The target is a PadR family transcriptional regulator from Flavobacteriia, and the binder is a nanobody.

Target sequence: MDLKENEKKELDKLKIGQLVRSMMTIILERDLISEIEIQNLLKKDYSKFNFNVIFPILKKVDKKIPLKDNLLINGNPRYYAKPIENRKTEYLLTNEWKEYNREDFMNWLKRKVSDL

Starting nanobody: EVQLVESGGGLVQPGGSLRLSCAASGFSLDDDIDIHWVRRAPGKGEELVARIYGDDSYTYYADSVKGRFTISADISKNTAYLQMNSLRVEDTAVYYCARPEYPDPDDDDDELKLHWGQGTLVTVSS

In silico complex, binder last:
């Protein structure tokens, strides 16, 4: 995605968690990235390399267990509670965002999402 | 009460070494190691320097410190460490260790919160 300077200024006003949650909701609900990219966001190594986070950016909701348990990694909630739907599949978004992740997220957004 | 206490900072010449310690109390590192080292230089924001997670010694390092800094933990002492070698003037900062505060799953917070130590000053100067 190729952002204009004014659009970058508006996005810079959001806290990193607001930015990521809002953009990923739009991207997934409007199907703006490929299935291959979604599969990459489920991978730990891809997530570490592109976003400097430890856990996969996305996690599929396992409907066989309570939603609150889906949020956990090693007993700790590592995902936001509200699922995001893409193509009849529900995903959870990691909550690992700090301001030092902002540039990595924006770079990924520019590279992978052409219509924003 | 969860506490993280940093120590080991000081004045060192360029090319020197320091080892920072992060003593944990009120929780056990043995349960779930997830320790961040973050630094703040004067007039700059936070920079994640290194992170250690899990018993697999999964580690992250900022590009600016790769090959020079090493994060580790000693479970028996409930302490995490940052070994800093080949120090440069630009490494001058207050260094903090931190761990995640895990939100209530029903709480819809916008960003991960960290529980911080008090910090230890590292000054790299001739």
């Amino acid at each position: 995605m190729d952002l204009k300077e004014n659009e970058k200024k508006e996005l810079d006003k959001l806290k990193i968690g607001q930015l990521v949650r809002s953009m990923m909701t739009i991207i997934l609900e409007r199907d703006l990235i490929s299935e291959i990219e979604i599969q990459n966001l489920l991978k730990k190594d891809y997530s570490k390399f592109n976003f400097n986070v430890i856990f996969p950016i996305l996690k599929k909701v396992d409907k066989k267990i309570p939603l609150k348990d889906n949020l956990l990694i090693n007993g700790n909630p590592r995902y936001y509670a509200k699922p995001i739907e893409n193509r009849k599949t529900e995903y959870l978004l990691t909550n690992e965002w700090k301001e030092y992740n902002r540039e990595d997220f924006m770079n990924w957004l520019k590279r992978k999402v052409s219509d924003l | 009460e969860v506490q993280l206490v940093e120590s080991g900072g000081g004045l060192v010449q360029p090319g020197g070494s320091l080892r920072l310690s992060c003593a944990a109390s009120g929780f056990s590192l043995d349960d779930d190691i997830d320790i961040h080292w973050v630094r703040r230089a004067p007039g700059k924001g936070e920079e994640l320097v290194a992170r250690i997670y899990g018993d697999d010694s999964y580690t992250y390092y900022a590009d600016s410190v790769k090959g020079r800094f090493t994060i580790s933990a000693d479970i028996s002492k409930n302490t995490a460490y940052l070994q800093m070698n080949s120090l440069r003037v630009e490494d001058t900062a207050v260094y903090y260790c931190a761990r995640p505060e895990y939100p209530d799953p029903d709480d819809d917070d916008d960003e991960l919160k960290l529980h911080w130590g008090q910090g230890t000053l590292v000054t790299v100067s001739s």

Numbering runs sequentially along each chain. The target's site spans helices and loops, mixing basic residues (Arg21, Lys44, Lys48, Arg78, Lys98) with acidic Glu96 and Glu99 and a hydrophobic pair, Ile54 and Phe55. All structures and binding changes here are computed, not measured.

## Trial 1: Asp32Asn

The Asp32Asn variant's predicted affinity is about unchanged, so the starting design remains the current lead. In CDR1, Asp32 hydrogen-bonds to target Asn76 and forms a salt bridge with Arg78. Neutral asparagine only grazes Asn74 and Asn76, suggesting that those bonds add little.

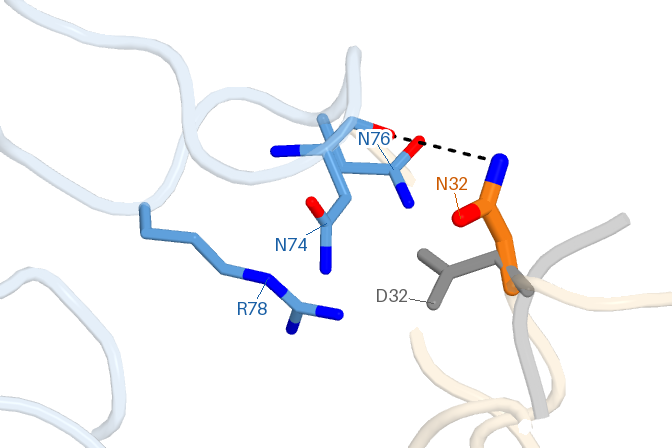
Asp32Asn beside target Asn74, Asn76 and Arg78, with the old side chain gray, the new one orange and target residues blue. These views use one predicted model apiece and draw its polar contacts as dashes; some don't hold up in repeat predictions, and the text doesn't count them.

## Trial 2: Asp110Ile and Leu112His

Should Asp110Ile and Leu112His be adopted, the target is expected to be held about as tightly. In CDR3, isoleucine gives up a salt bridge to target Arg21 and backbone hydrogen bonds to Gly17 and Tyr80. Histidine trades backbone bonds with target Trp97 and Lys98 for a bond to Asn95's backbone, perhaps partly compensating. Neither swap is kept.

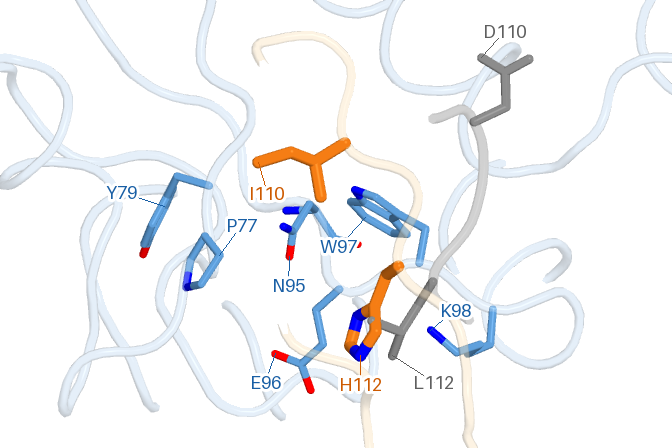
Asp110Ile and Leu112His near target Tyr79, Asn95, Glu96 and Trp97, with the old binder overlaid on the new pose.

## Trial 3: Arg51His

For Arg51His, the model expects binding to fall. Arg51 in CDR2 lies against target Ile54 and pairs with Glu96, though close to like-charged Arg78. The variant cannot be placed reliably, but a shorter, mostly neutral histidine would plausibly lose both reach and attraction.

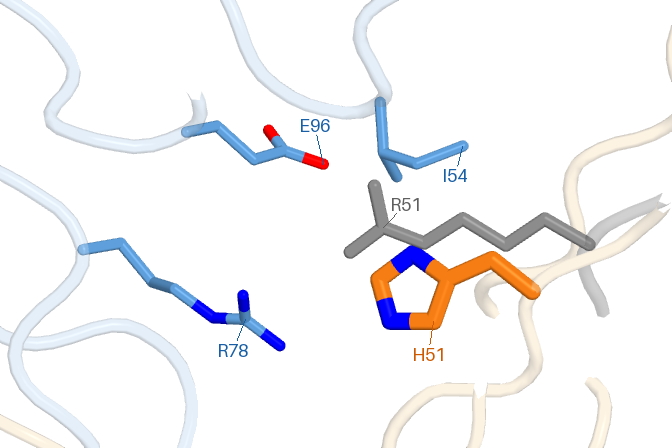
Arg51His with target Ile54, Arg78 and Glu96.

## Trial 4: Tyr53Ile

With Tyr53Ile, the binder is predicted to bind less avidly. This CDR2 tyrosine covers target Ile54 and Phe55 and hydrogen-bonds to Asn74. The new geometry is uncertain; isoleucine is hydrophobic but lacks the broad ring and hydroxyl, which may explain the loss.

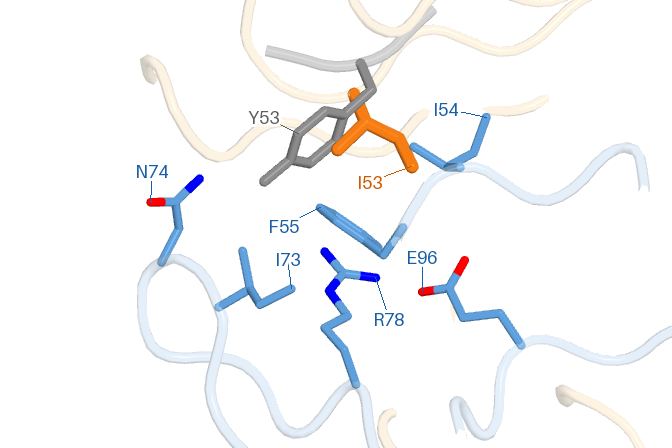
Tyr53Ile with target Ile54, Phe55 and Asn74.

## Trial 5: Arg51Ile and Tyr102Asp

Relative to the current lead, Arg51Ile with Tyr102Asp is predicted to bind worse. The first removes the charge that pairs with target Glu96; the second removes a CDR3 ring resting on target Asn76, Pro77 and Arg78. No dependable structure emerges, and either swap could be responsible.

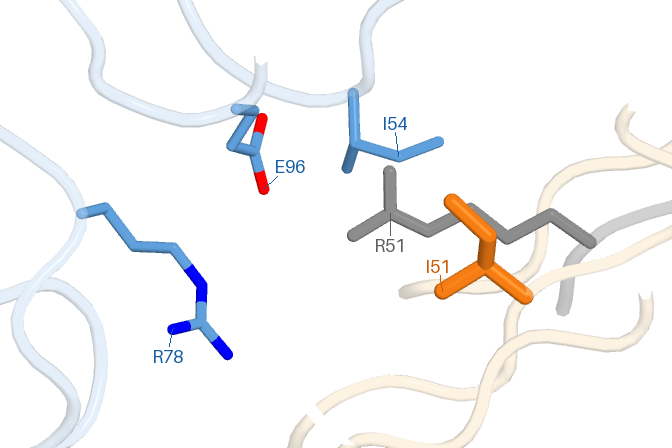
Arg51Ile with target Ile54, Arg78 and Glu96.

## Trial 6: Leu114Val

In the model, the binder with Leu114Val underperforms the current lead. Leu114 in CDR3 leans on target Lys98, whose long hydrocarbon stem offers a packing surface. Valine may be too short to reach it, although its placement is unresolved.

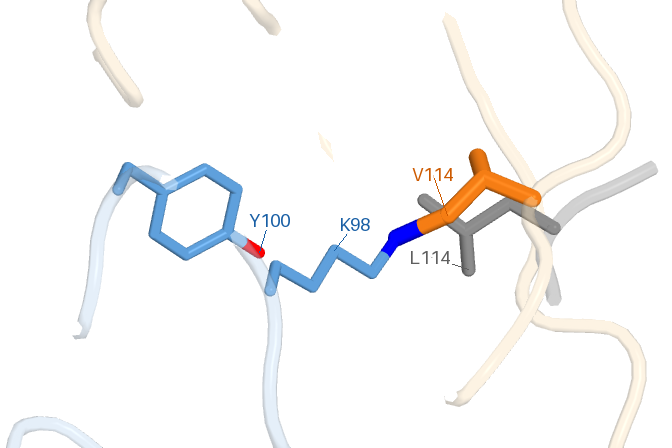
Leu114Val with target Lys98 and Tyr100.

## Trial 7: Asp34Gly and Asp110Arg

With Asp34Gly and Asp110Arg together, computed affinity decreases. Asp34 in CDR1 pairs with target Arg78, and Asp110 in CDR3 with target Arg21. Both acids disappear, and the new arginine could repel Arg21. Without a trustworthy pose or separate swaps, the cause stays open.

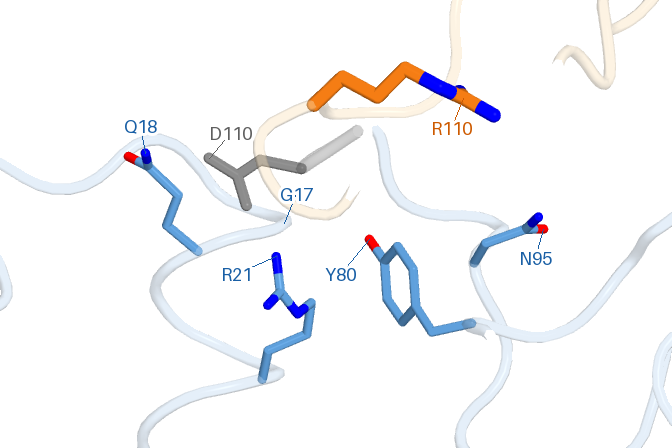
Asp110Arg with target Gly17, Gln18, Arg21 and Tyr80.

## Trial 8: Glu111Lys

Should Glu111Lys be adopted, the predicted hold on the target weakens. Glu111 in CDR3 sits near target Glu99, so reversing its charge might seem helpful, and that contact does not explain the result. The pose is uncertain, but nearby target Lys15 and Lys98 might disfavor another positive charge.

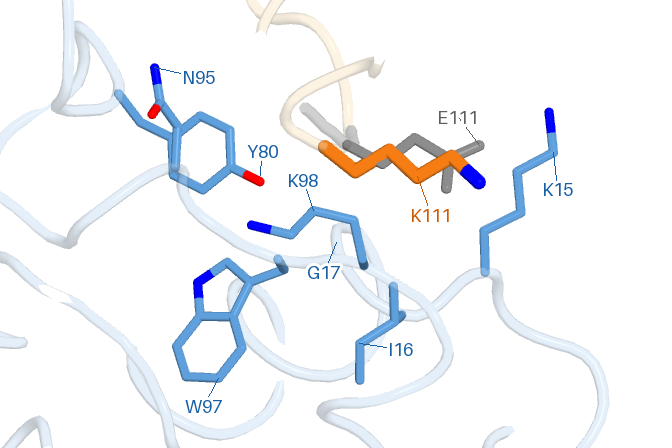
Glu111Lys with target Lys15, Ile16, Trp97 and Lys98.

## Trial 9: Asp32Ser

For Asp32Ser, the model expects binding to hold roughly steady. Serine cannot keep the salt bridge to target Arg78, and its own contacts are unclear. As with asparagine, the charge at this CDR1 position looks dispensable. The swap is not kept.

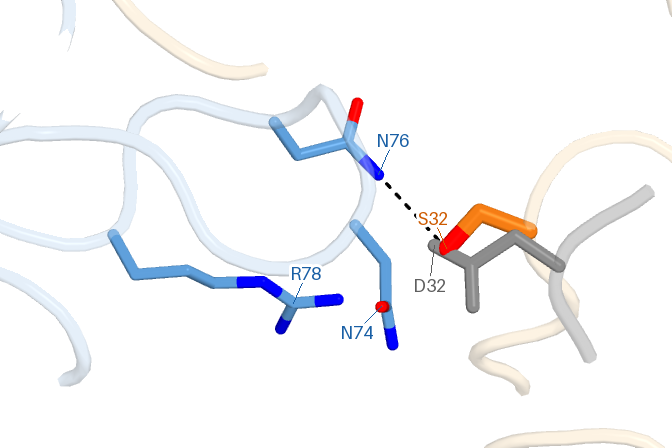
Asp32Ser with target Asn74, Asn76 and Arg78.

## Trial 10: Thr59Ser

Relative to the current lead, Thr59Ser is predicted to bind about the same. Thr59 in CDR2 hydrogen-bonds to target Lys48 through its backbone. Serine could presumably do likewise, though no reliable structure confirms it. The starting design stays in place.

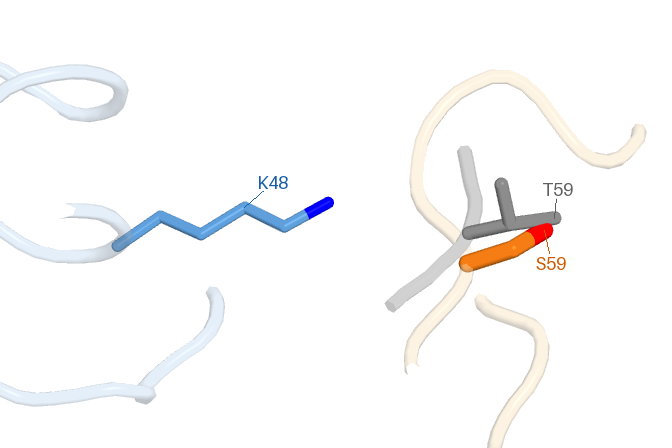
Thr59Ser with target Lys48.

## Trial 11: Tyr58Asp

The binder with Tyr58Asp is predicted to outbind the current lead. Tyr58 in CDR2 rests against target Lys44, Lys48 and Ile54. Aspartate exchanges that packing for a salt bridge with Lys44, suggesting that these helical lysines prefer an opposite charge to a ring. This variant becomes the current lead.

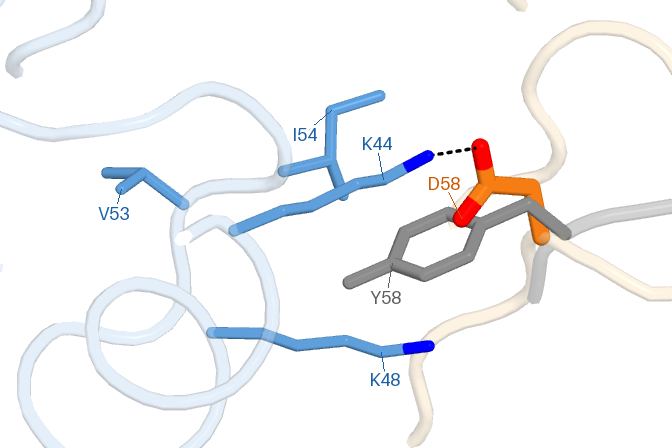
Tyr58Asp with target Lys44, Lys48 and Ile54.

## Trial 12: Asp58Lys

The Asp58Lys variant's predicted affinity drops sharply. The swap replaces the acid that pairs with target Lys44, and repulsion from Lys44 and Lys48 is a likely cost, though the pose is undetermined. The order of aspartate, then tyrosine, then lysine fits an electrostatic preference. Asp58 stays.

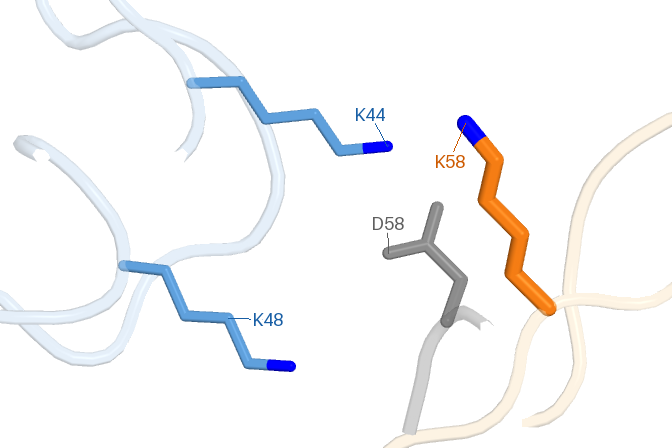
Asp58Lys with target Lys44 and Lys48.

## Trial 13: Leu114Tyr

Should Leu114Tyr be adopted, the target is expected to be held far more tightly. Tyrosine meets target Lys98 as leucine does, but its ring may cover more of the lysine, consistent with the smaller valine's poor showing.

Other CDR3 contacts shift too, and may contribute. Binder Tyr102 leaves target Asn76 and Pro77 for Glu96, binder Pro103 settles against target Asn95, and binder Pro105 gains a backbone hydrogen bond with target Ala81. Tyr114 joins Asp58 in the current lead.

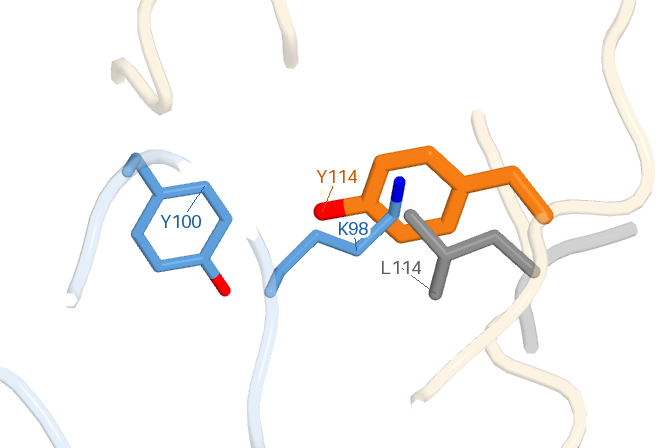
Leu114Tyr with target Lys98 and Tyr100.

## Trial 14: Pro103His

For Pro103His, the model expects binding to fall steeply. Proline sits against target Asn95, whereas histidine merely brushes Pro77. Some contacts form elsewhere, but binder Tyr102, Asp108 and Asp109 lose their packing against target Glu96, Lys82 and Arg21, respectively. Proline's rigidity probably helps shape CDR3, and it is retained.

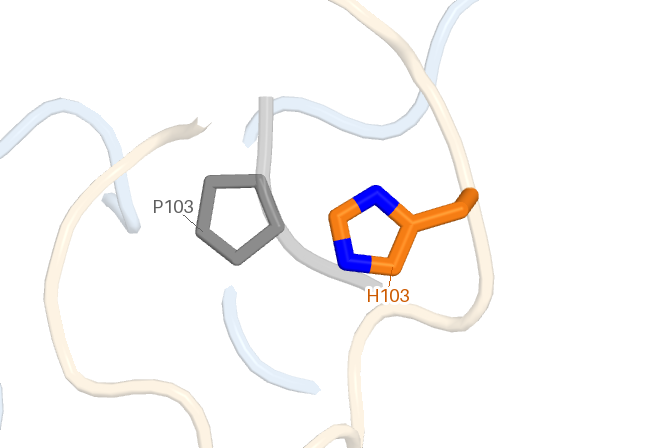
Pro103His with the old binder overlaid on the new pose and no target residue near enough to draw.

## Trial 15: Asp34Ser and Asp109Asn

With Asp34Ser and Asp109Asn, the binder is predicted to bind more avidly. In CDR1, Ser34 gives up the salt bridge to target Arg78 and only skims Ile54. In CDR3, Asn109 preserves aspartate's backbone bond with target Gln18 and its packing against Gln18 and Arg21.

Elsewhere, binder Asp32 gains hydrogen bonds to target Asn74 and Arg78, while binder Arg51 loses its salt bridge with target Glu96. The benefit may lie in this rearrangement, but neither swap can be credited alone. Both are carried forward.

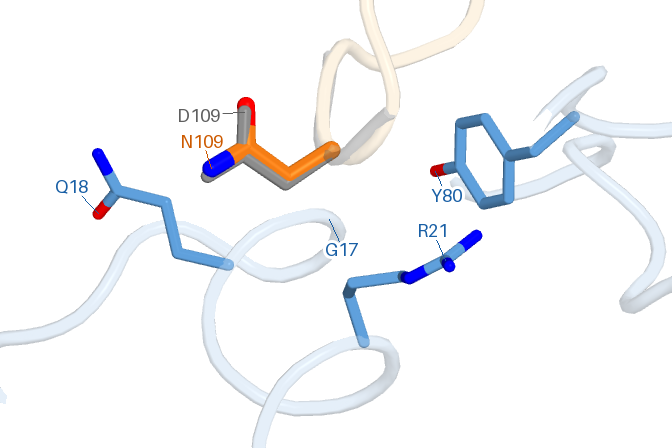
Asp109Asn with target Gly17, Gln18, Arg21 and Tyr80.

## Trial 16: Pro103Leu and Leu112Pro

Relative to the current lead, Pro103Leu with Leu112Pro is predicted to bind far worse. In CDR3, Pro103 contacts target Asn95, while Leu112 lies against target Glu96 and Trp97 and bonds to Trp97's backbone. The variant has no credible pose. Moving a proline could distort the loop, and Pro112 has no backbone NH to donate, but the effects cannot be separated.

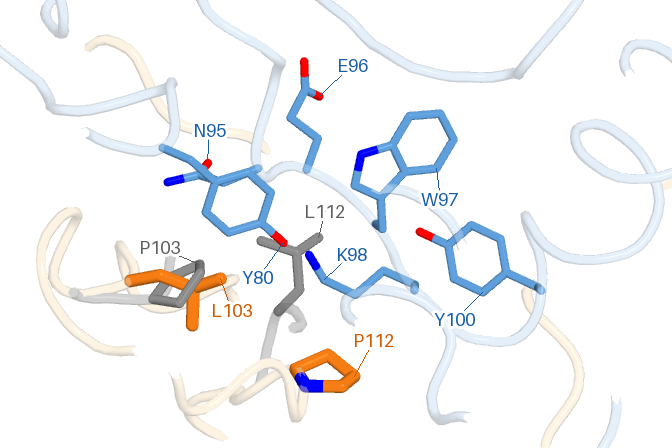
Pro103Leu and Leu112Pro with target Asn95, Glu96, Trp97 and Lys98.

## Trial 17: Tyr102Phe and Leu112Pro

In the model, the binder with Tyr102Phe and Leu112Pro greatly underperforms the current lead. The ring at binder position 102 stays on target Arg78 but shifts from Glu96 to Asn76 and Pro77. Binder Pro112 touches target Trp97 and Lys98 without the backbone bond to Trp97, and binder Pro103 loses its bond to target Asn95. Leu112Pro is a suspect in both large losses, but is never tested alone, and the Trp97 bond also disappears in trial 2 without evident cost.

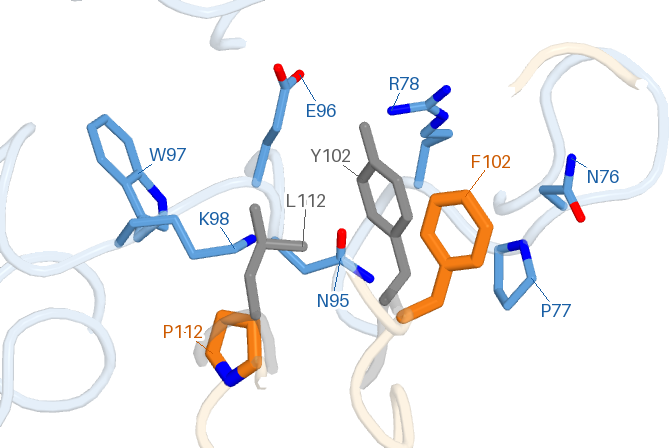
Tyr102Phe and Leu112Pro with target Pro77, Arg78, Glu96 and Trp97.

## What the target wants

The best design combines Asp34Ser, Tyr58Asp, Asp109Asn and Leu114Tyr. It is predicted to bind far better than the start, with a confidently modelled interface.

Final nanobody: EVQLVESGGGLVQPGGSLRLSCAASGFSLDDDISIHWVRRAPGKGEELVARIYGDDSDTYYADSVKGRFTISADISKNTAYLQMNSLRVEDTAVYYCARPEYPDPDDDNDELKYHWGQGTLVTVSS

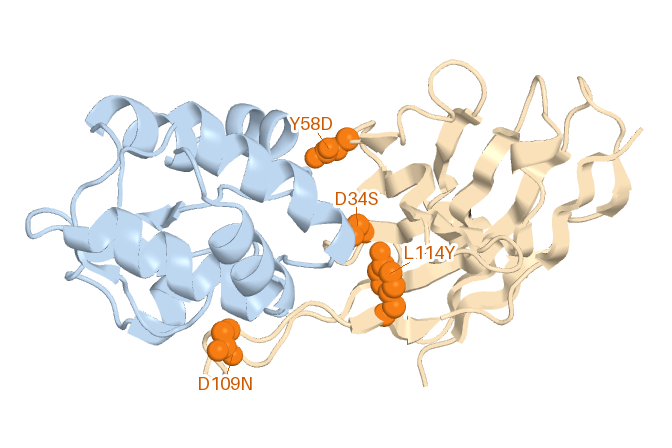
The final complex, with the target pale blue, the binder pale orange and side chains that differ from the start as orange spheres.

In CDR2, the predictions favor an acid at position 58, which in the final complex pairs with both target Lys44 and Lys48. They also favor keeping the long Arg51 and aromatic Tyr53 over target Ile54.

In CDR3, they favor tyrosine at 114 against target Lys98 and proline at 103 against target Asn95. Binder Tyr102 covers target Arg78 and Glu96, while binder positions 105, 109, 110 and 112 supply backbone hydrogen bonds, so loop shape probably matters. Neutral Ser34 and Asn109 are favored as a pair, and binder positions 32 and 59 tolerate the small polar replacements tried.

The predictions argue against lysine at binder position 58 or 111, histidine at 51 or 103, isoleucine at 53, valine at 114 and, less certainly, proline at 112.